# Reshaping a minibinder against a dephospho-CoA kinase

The starting design is a 67-residue, two-helix minibinder lying against GTP-dependent dephospho-CoA kinase from Ferroplasmaceae. Every structure and binding effect described here is computed rather than measured.

Target sequence: MPLKLDRNIVIGSRERKYIQDFKYSLCSVDDIRELALKNKIISVGDVTTENLKNAGIKLNLQIVDLVTKRDGKRFMHEEGSITVSNPPGIISIDLMNKIYEFISTGVHGRIEVDGEEDLAVIPIIFYADKNTVIVYGVPDVGMAYIKVNDEIKERIKEMIMEMYRNEQ

Starting design: QEISEAELERRIRRAERMLRRLERMIESIKENGGGNKEDYNFYIFLYFILSRVLQRLRRRRRRRRRR

The binder's second helix supplies most of the interface. Its Phe42, Phe45 and Phe48 rest on hydrophobic patches, while its Arg56 pairs with target Glu116 and Asp118. On the first helix, Met18 meets target Met159 and Met163, flanked by arginines that reach target glutamates.

## R10A, I26N and F45D

If built, would the R10A, I26N and F45D candidate outbind the starting design?

Result: Probably not; it is predicted to fall far short. No reliable bound arrangement emerges. Binder Phe45 lay against target Phe22 and Ala144, where burying aspartate's charge is plausibly costly, though the other changes may contribute.

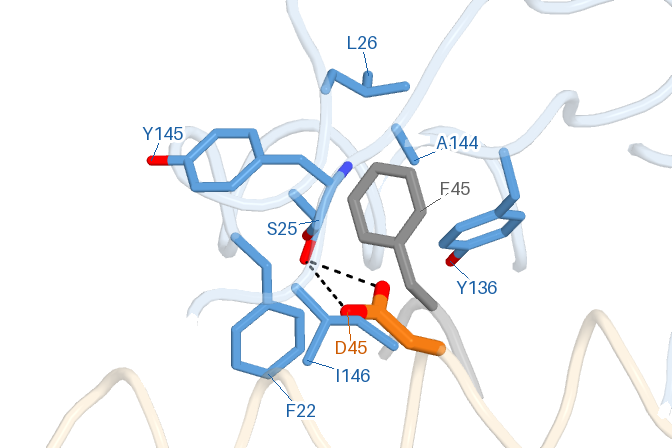
F45D, with the old side chain gray, the new one orange, and target residues including Phe22 and Ala144 blue. Here and below, any dashes link polar atoms that lie close in one sampled model; some don't hold up in repeat predictions, and the text doesn't count them.

## R11Y and R14L

How do R11Y and R14L affect binding?

Result: Negatively, the prediction says. Binder Tyr11 still touches target Ile90 but lacks arginine's hydrogen bond to the Pro88 backbone. Binder Leu14 gives up the salt bridge to target Glu167. Either lost polar contact could matter.

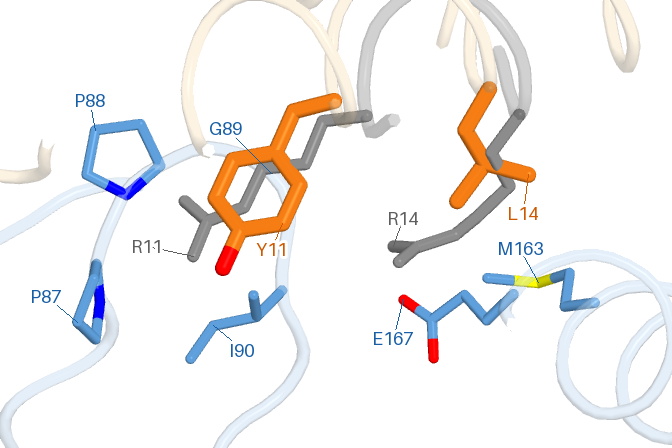
R11Y and R14L beside target Pro88, Ile90, Met163 and Glu167.

## M18Y and R52L

Is the M18Y and R52L candidate predicted to bind more strongly?

Result: No, far more weakly. Binder Met18 touched two target methionines, and binder Arg52 touched target Ile9 and Pro139. The candidate cannot be placed reliably, so the cause stays unresolved.

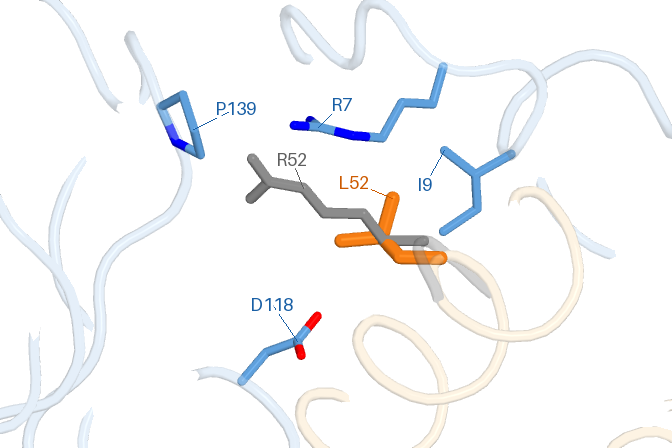
R52L near target Ile9, Asp118 and Pro139.

## F48M and L50V

Briefly, what do F48M and L50V do to binding?

Result: They erode predicted binding. Binder Met48 gains target Val138 but loses Glu15 and Tyr18, while the shorter binder Val50 loses faint contact with target Leu119 and Met159. Reduced surface coverage may be responsible.

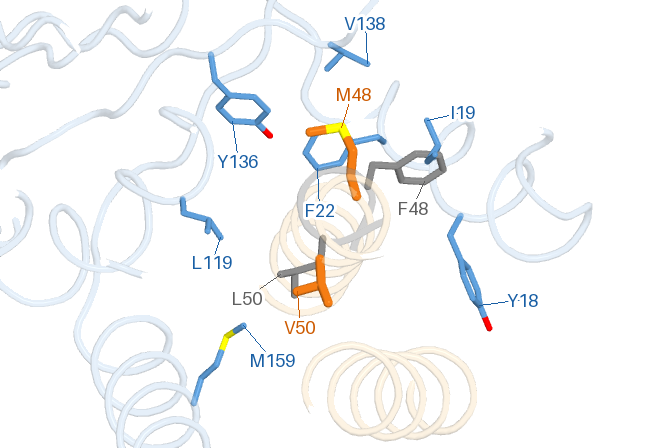
F48M and L50V with target Tyr18, Phe22, Leu119 and Val138.

## E23R and F48Y

What verdict do E23R and F48Y earn?

Result: Favourable; predicted binding rises greatly, and both carry forward into the running best. Binder Tyr48 settles against target Leu5 and Val138, and binder Phe42's backbone gains a hydrogen bond to target Tyr136. Binder Arg23 faces target Arg14, replacing a salt bridge with like charges. Repacking may outweigh that repulsion, but neither change is tested alone.

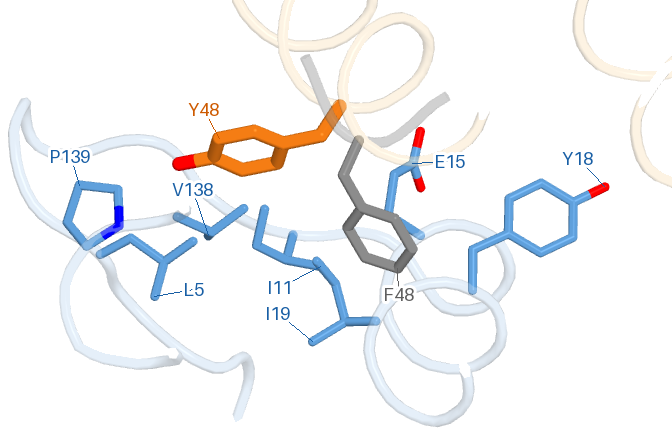
F48Y among target Leu5, Tyr18 and Val138.

## E38S and F45M

Do E38S and F45M give the target a stronger partner than the running best?

Result: No, a much weaker one is predicted. Binder Glu38 hydrogen-bonded to target Tyr145, and binder Phe45 touched target Asp118, Val121 and Tyr136. No trustworthy complex shows what replaces these contacts.

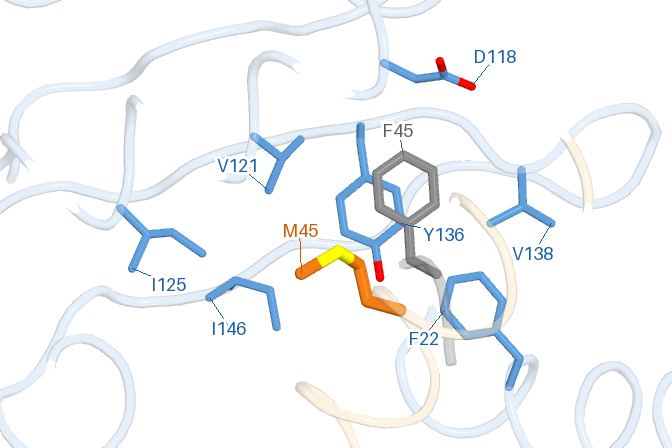
F45M near target Asp118, Val121 and Tyr136.

## A15M, D39E and F45M

Would a candidate built with A15M, D39E and F45M beat the running best?

Result: Most likely, yes; predicted binding improves, and all three carry forward. The binder shifts, and its longer Glu39 forms a salt bridge with target Arg155. Its Met45 fits against target Val121, Tyr136 and Ile146, and its Met15 grazes target Gly89. Methionine is thus acceptable at 45 in this setting, though credit cannot be divided.

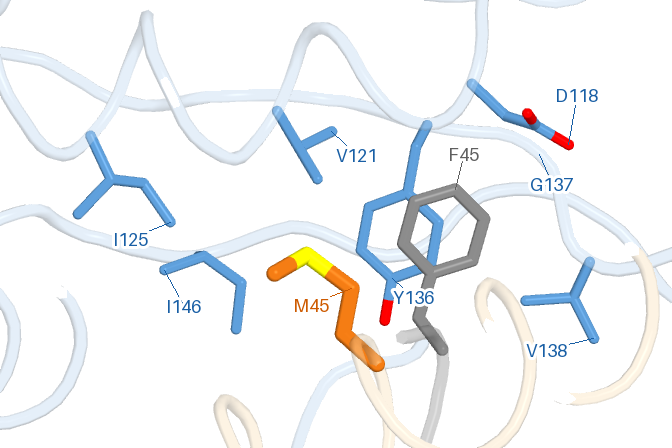
F45M with target Val121, Tyr136 and Ile146.

## K37L and Y48R

How does binding respond to K37L and Y48R?

Result: Negatively, as modelled. Binder Leu37 loses target Tyr24. Binder Arg48 moves to target Ile19 and Val138, abandoning tyrosine's contacts with Tyr18 and Phe22 and its hydrogen bond to Asp21. That aromatic patch may prefer a ring.

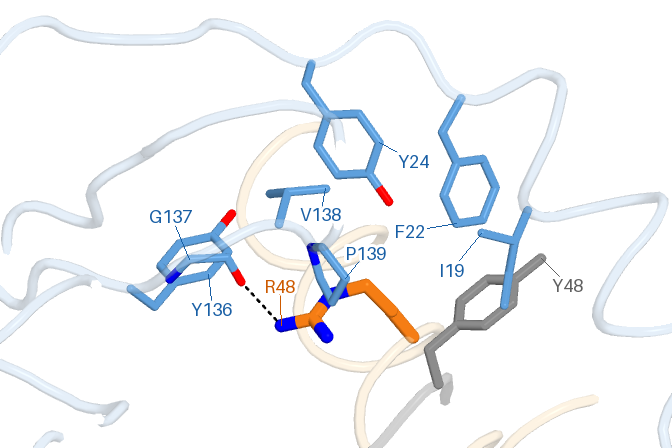
Y48R near target Ile19, Phe22 and Val138.

## I44L and Q55R

Are I44L and Q55R expected to strengthen binding?

Result: No, predicted binding weakens. Binder position 55 makes no lasting contact either way. Binder Leu44 adds target Tyr18 to Asp21 and Phe22, but binder Lys37 and Tyr40 lose target Tyr24. The altered branching may unsettle these neighbours.

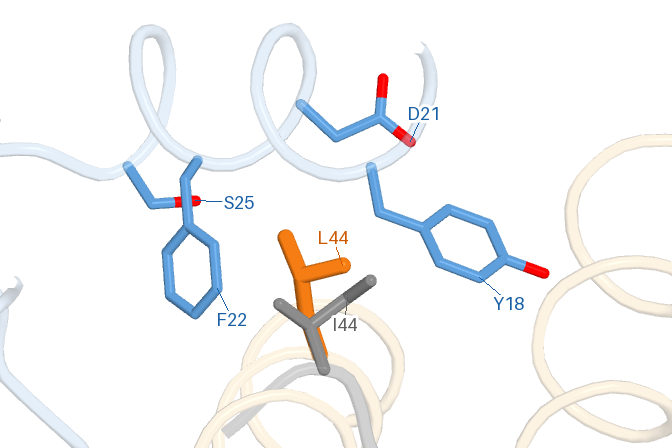
I44L beside target Tyr18, Asp21 and Phe22.

## E27D and Q55R

How do E27D and Q55R alter binding?

Result: They leave predicted binding about as it is, and neither is kept. Neither position steadily touches the target before or after. This points toward I44L as the previous candidate's liability.

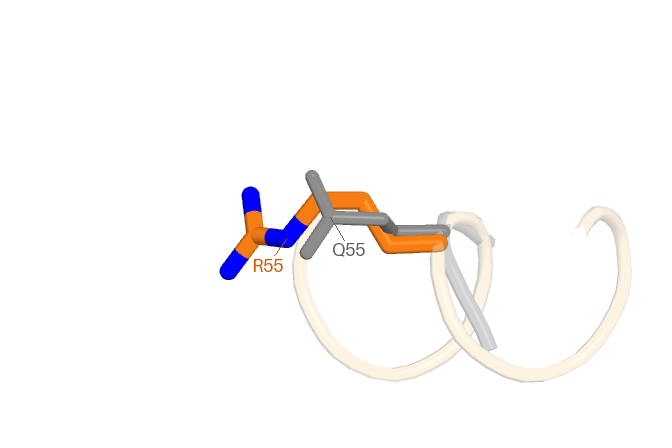
Q55R, with no target residue close enough to draw.

## L19V, K30E and R64Q

What is the verdict on L19V, K30E and R64Q?

Result: Unfavourable; computed binding goes down. None of the original residues holds the target steadily. Binder Glu30 now pairs with target Lys17 but approaches the like-charged Asp21. Binder Arg17 and Tyr40 lose hydrogen bonds to the target backbone, suggesting an indirect cost.

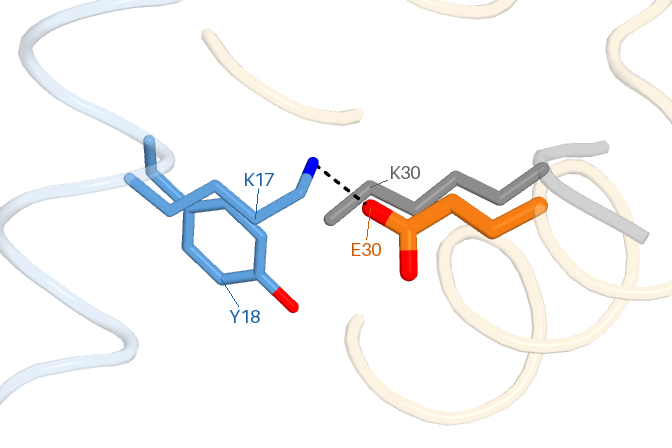
K30E near target Lys17 and Tyr18.

## K30E and F42L

Do K30E and F42L make a stronger partner for the target?

Result: No, an equivalent one is predicted, so the running best stands. Binder Glu30 makes no stable contact here. Binder Leu42 loses target Ile125 but keeps Ile152, Arg155 and Ile156, suggesting that a smaller hydrophobic side chain can serve.

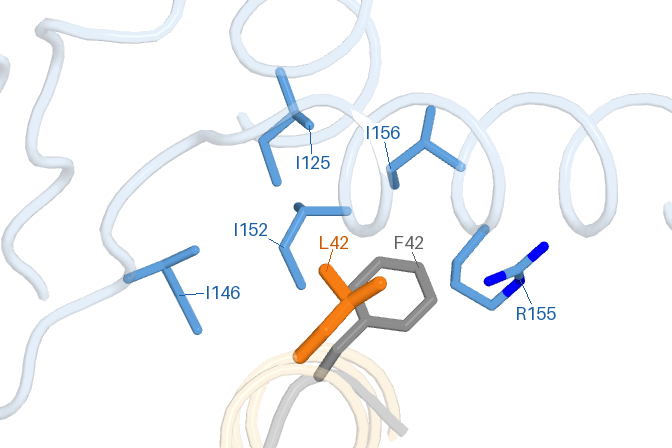
F42L among target Ile125, Ile152, Arg155 and Ile156.

## N41Q and R52K

If made, would the N41Q and R52K candidate outbind the running best?

Result: Probably not; it is expected to fall short. Binder Lys52 preserves the salt bridge to target Asp118. The longer binder Gln41 trades a hydrogen bond to target Tyr24's backbone for bonds to Asp21 and Ser25, perhaps a poorer fit.

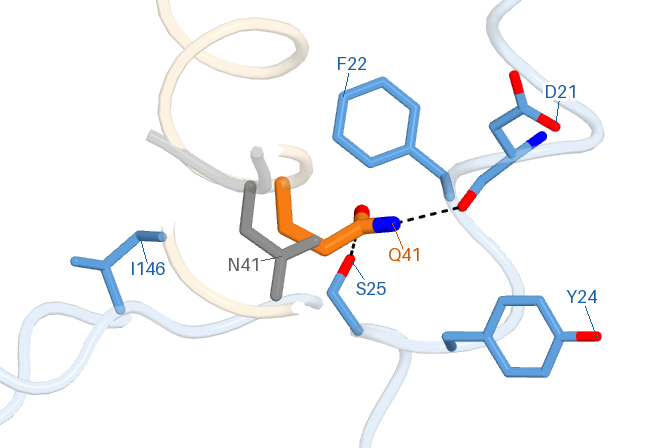
N41Q beside target Asp21, Tyr24 and Ser25.

## N41L and R56H

How is binding affected by N41L and R56H?

Result: Very negatively, by prediction. Binder Leu41 touches target Phe22, but its side chain cannot hydrogen-bond to Tyr24. Binder His56, shorter and mostly neutral, meets target Pro88 and forfeits the salt bridges to Glu116 and Asp118. Both losses plausibly contribute.

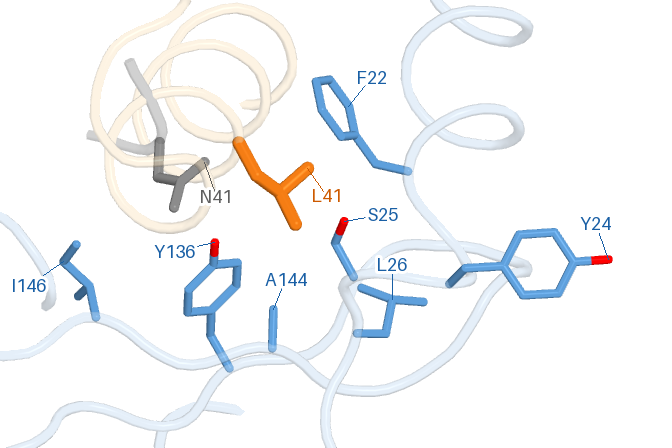
N41L near target Phe22, Tyr24 and Ser25.

## R14G, F42L and M45I

Is stronger binding predicted with R14G, F42L and M45I?

Result: No, the candidate is modelled as weaker. Binder Gly14 loses arginine's hold on target Met163, Tyr164 and Glu167. Binder Leu42 loses target Ile125 and Arg155, while binder Ile45 exchanges target Val121 for Ala144. Since F42L appeared tolerable earlier, the other two are likelier causes.

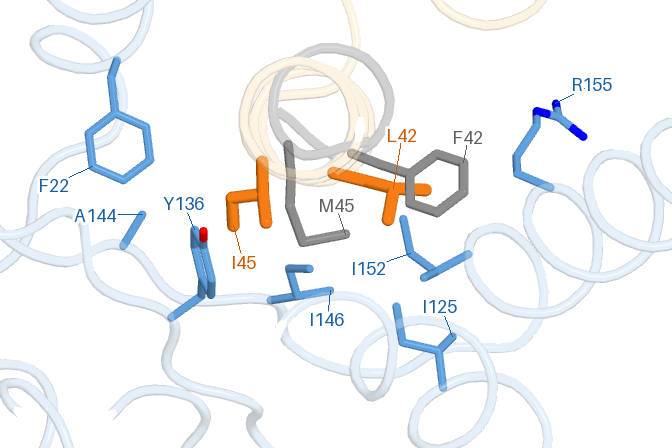
F42L and M45I with target Tyr136, Ala144, Ile146 and Ile152.

## E38R and L46F

In short, what happens to binding with E38R and L46F?

Result: Predicted binding erodes sharply. With its charge reversed, binder residue 38 moves from target Asn149 and Ile152 to Ser25 and Tyr145. Binder Phe46 keeps target Ile122 and Met159 and adds Val121. The binder shifts, so the new charge or bulk may displace it.

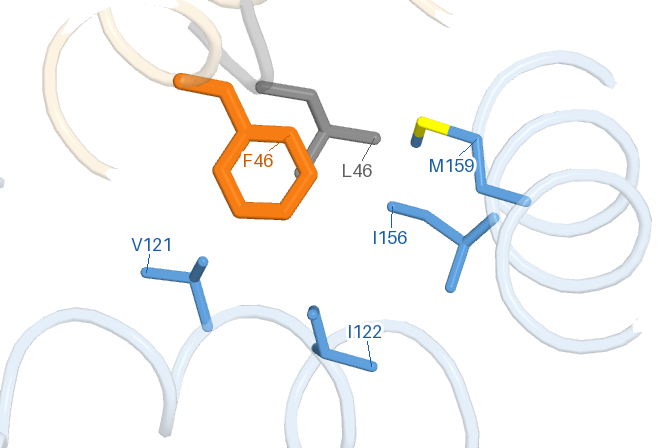
L46F against target Val121, Ile122 and Met159.

## I49N and L57Q

How would you judge I49N and L57Q?

Result: Unfavourable; predicted binding drops steeply. No dependable placement is found. Binder Ile49 covered target Asp118 and Val121, and binder Leu57 covered target Pro88 and Gly89. Polar amides probably substitute poorly for such hydrophobic packing.

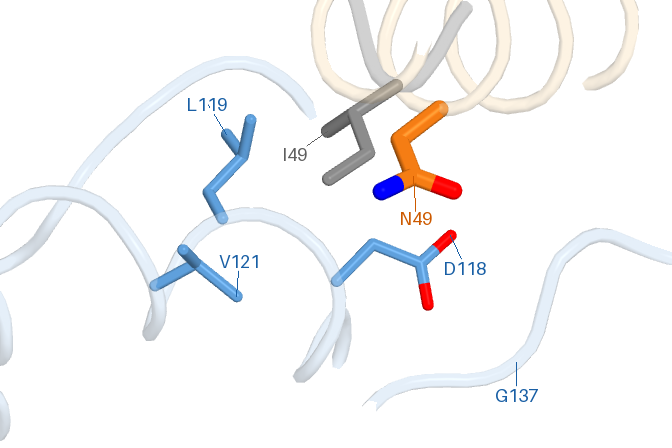
I49N near target Asp118, Leu119 and Val121.

## R14G, E38S and R60E

Does the target gain a stronger partner through R14G, E38S and R60E?

Result: No, a far weaker one is expected. Binder Gly14 again sheds arginine's contacts, and binder Glu60 loses a glancing touch on target Pro88. Binder Ser38's new hydrogen bond to target Asn149 apparently cannot compensate.

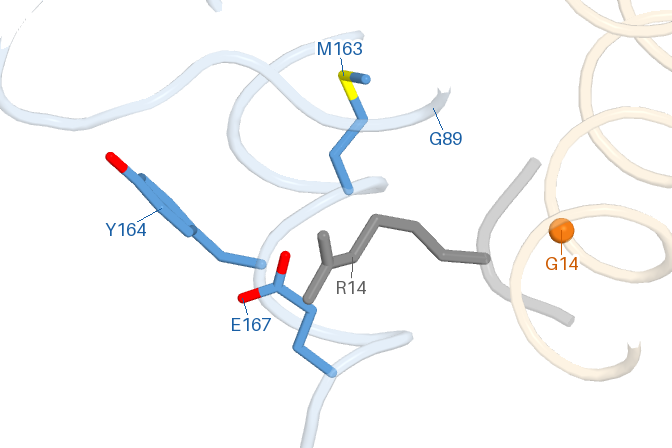
R14G beside target Met163, Tyr164 and Glu167.

## I44L and R52K

Would the I44L and R52K candidate, once built, beat the running best?

Result: Probably not; predicted binding falls far short. Binder Leu44 again adds target Tyr18, and binder Lys52 still pairs with target Asp118. Binder Lys37 and Tyr40 lose target Tyr24, but the contacts do not explain so large a drop.

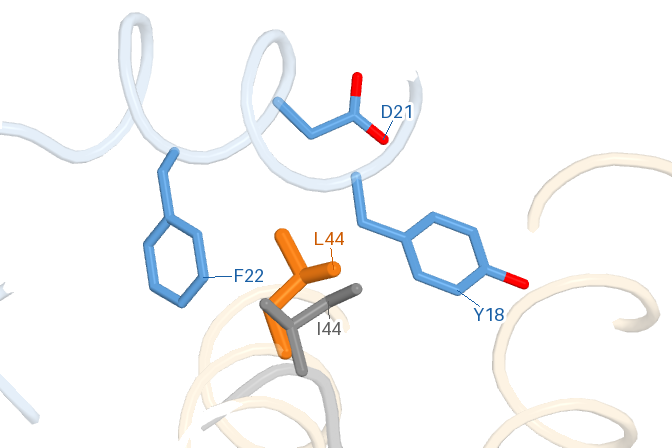
I44L with target Tyr18, Asp21 and Phe22.

## The overall best and what the target wants

The best design carries A15M, E23R, D39E, F45M and F48Y. Its interface is confidently modelled, and it is predicted to bind far better than the start.

Final design: QEISEAELERRIRRMERMLRRLRRMIESIKENGGGNKEEYNFYIMLYYILSRVLQRLRRRRRRRRRR

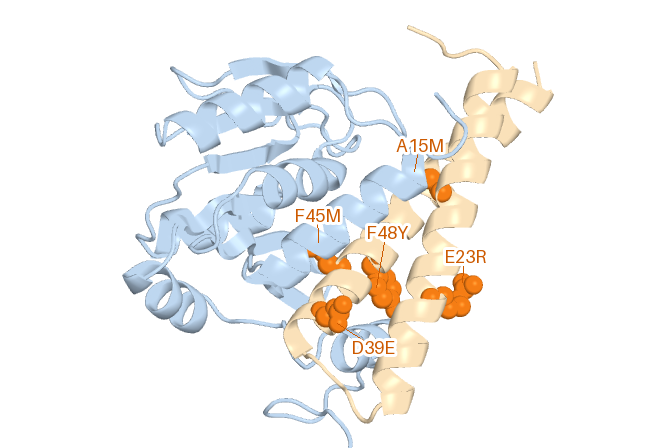
The final complex, with the target pale blue, the binder pale orange and changed side chains as orange spheres.

The predictions favour a hydrophobic face on the binder's second helix: phenylalanine or leucine at 42, then Ile44, Met45, Leu46, Ile49 and Leu57. Binder Tyr48 adds both a ring against target Tyr18 and Phe22 and a hydrogen bond to Asp21. On the first helix, Met18 covers target Met159 and Met163.

Around that core, they favour matched polar partners: binder Arg14 with target Glu167, binder Glu39 with target Arg155, binder Asn41 with target Tyr24's backbone, and binder Arg52 and Arg56 at the target's acidic Glu116 and Asp118 patch.

They disfavour charges or amides in the hydrophobic face, extra bulk at binder position 46, and replacing binder Arg14, Glu38 or Asn41. Even conservative swaps at binder positions 44 and 52 accompany weaker predicted binding. Because every candidate combines changes, these single-position preferences remain inferences.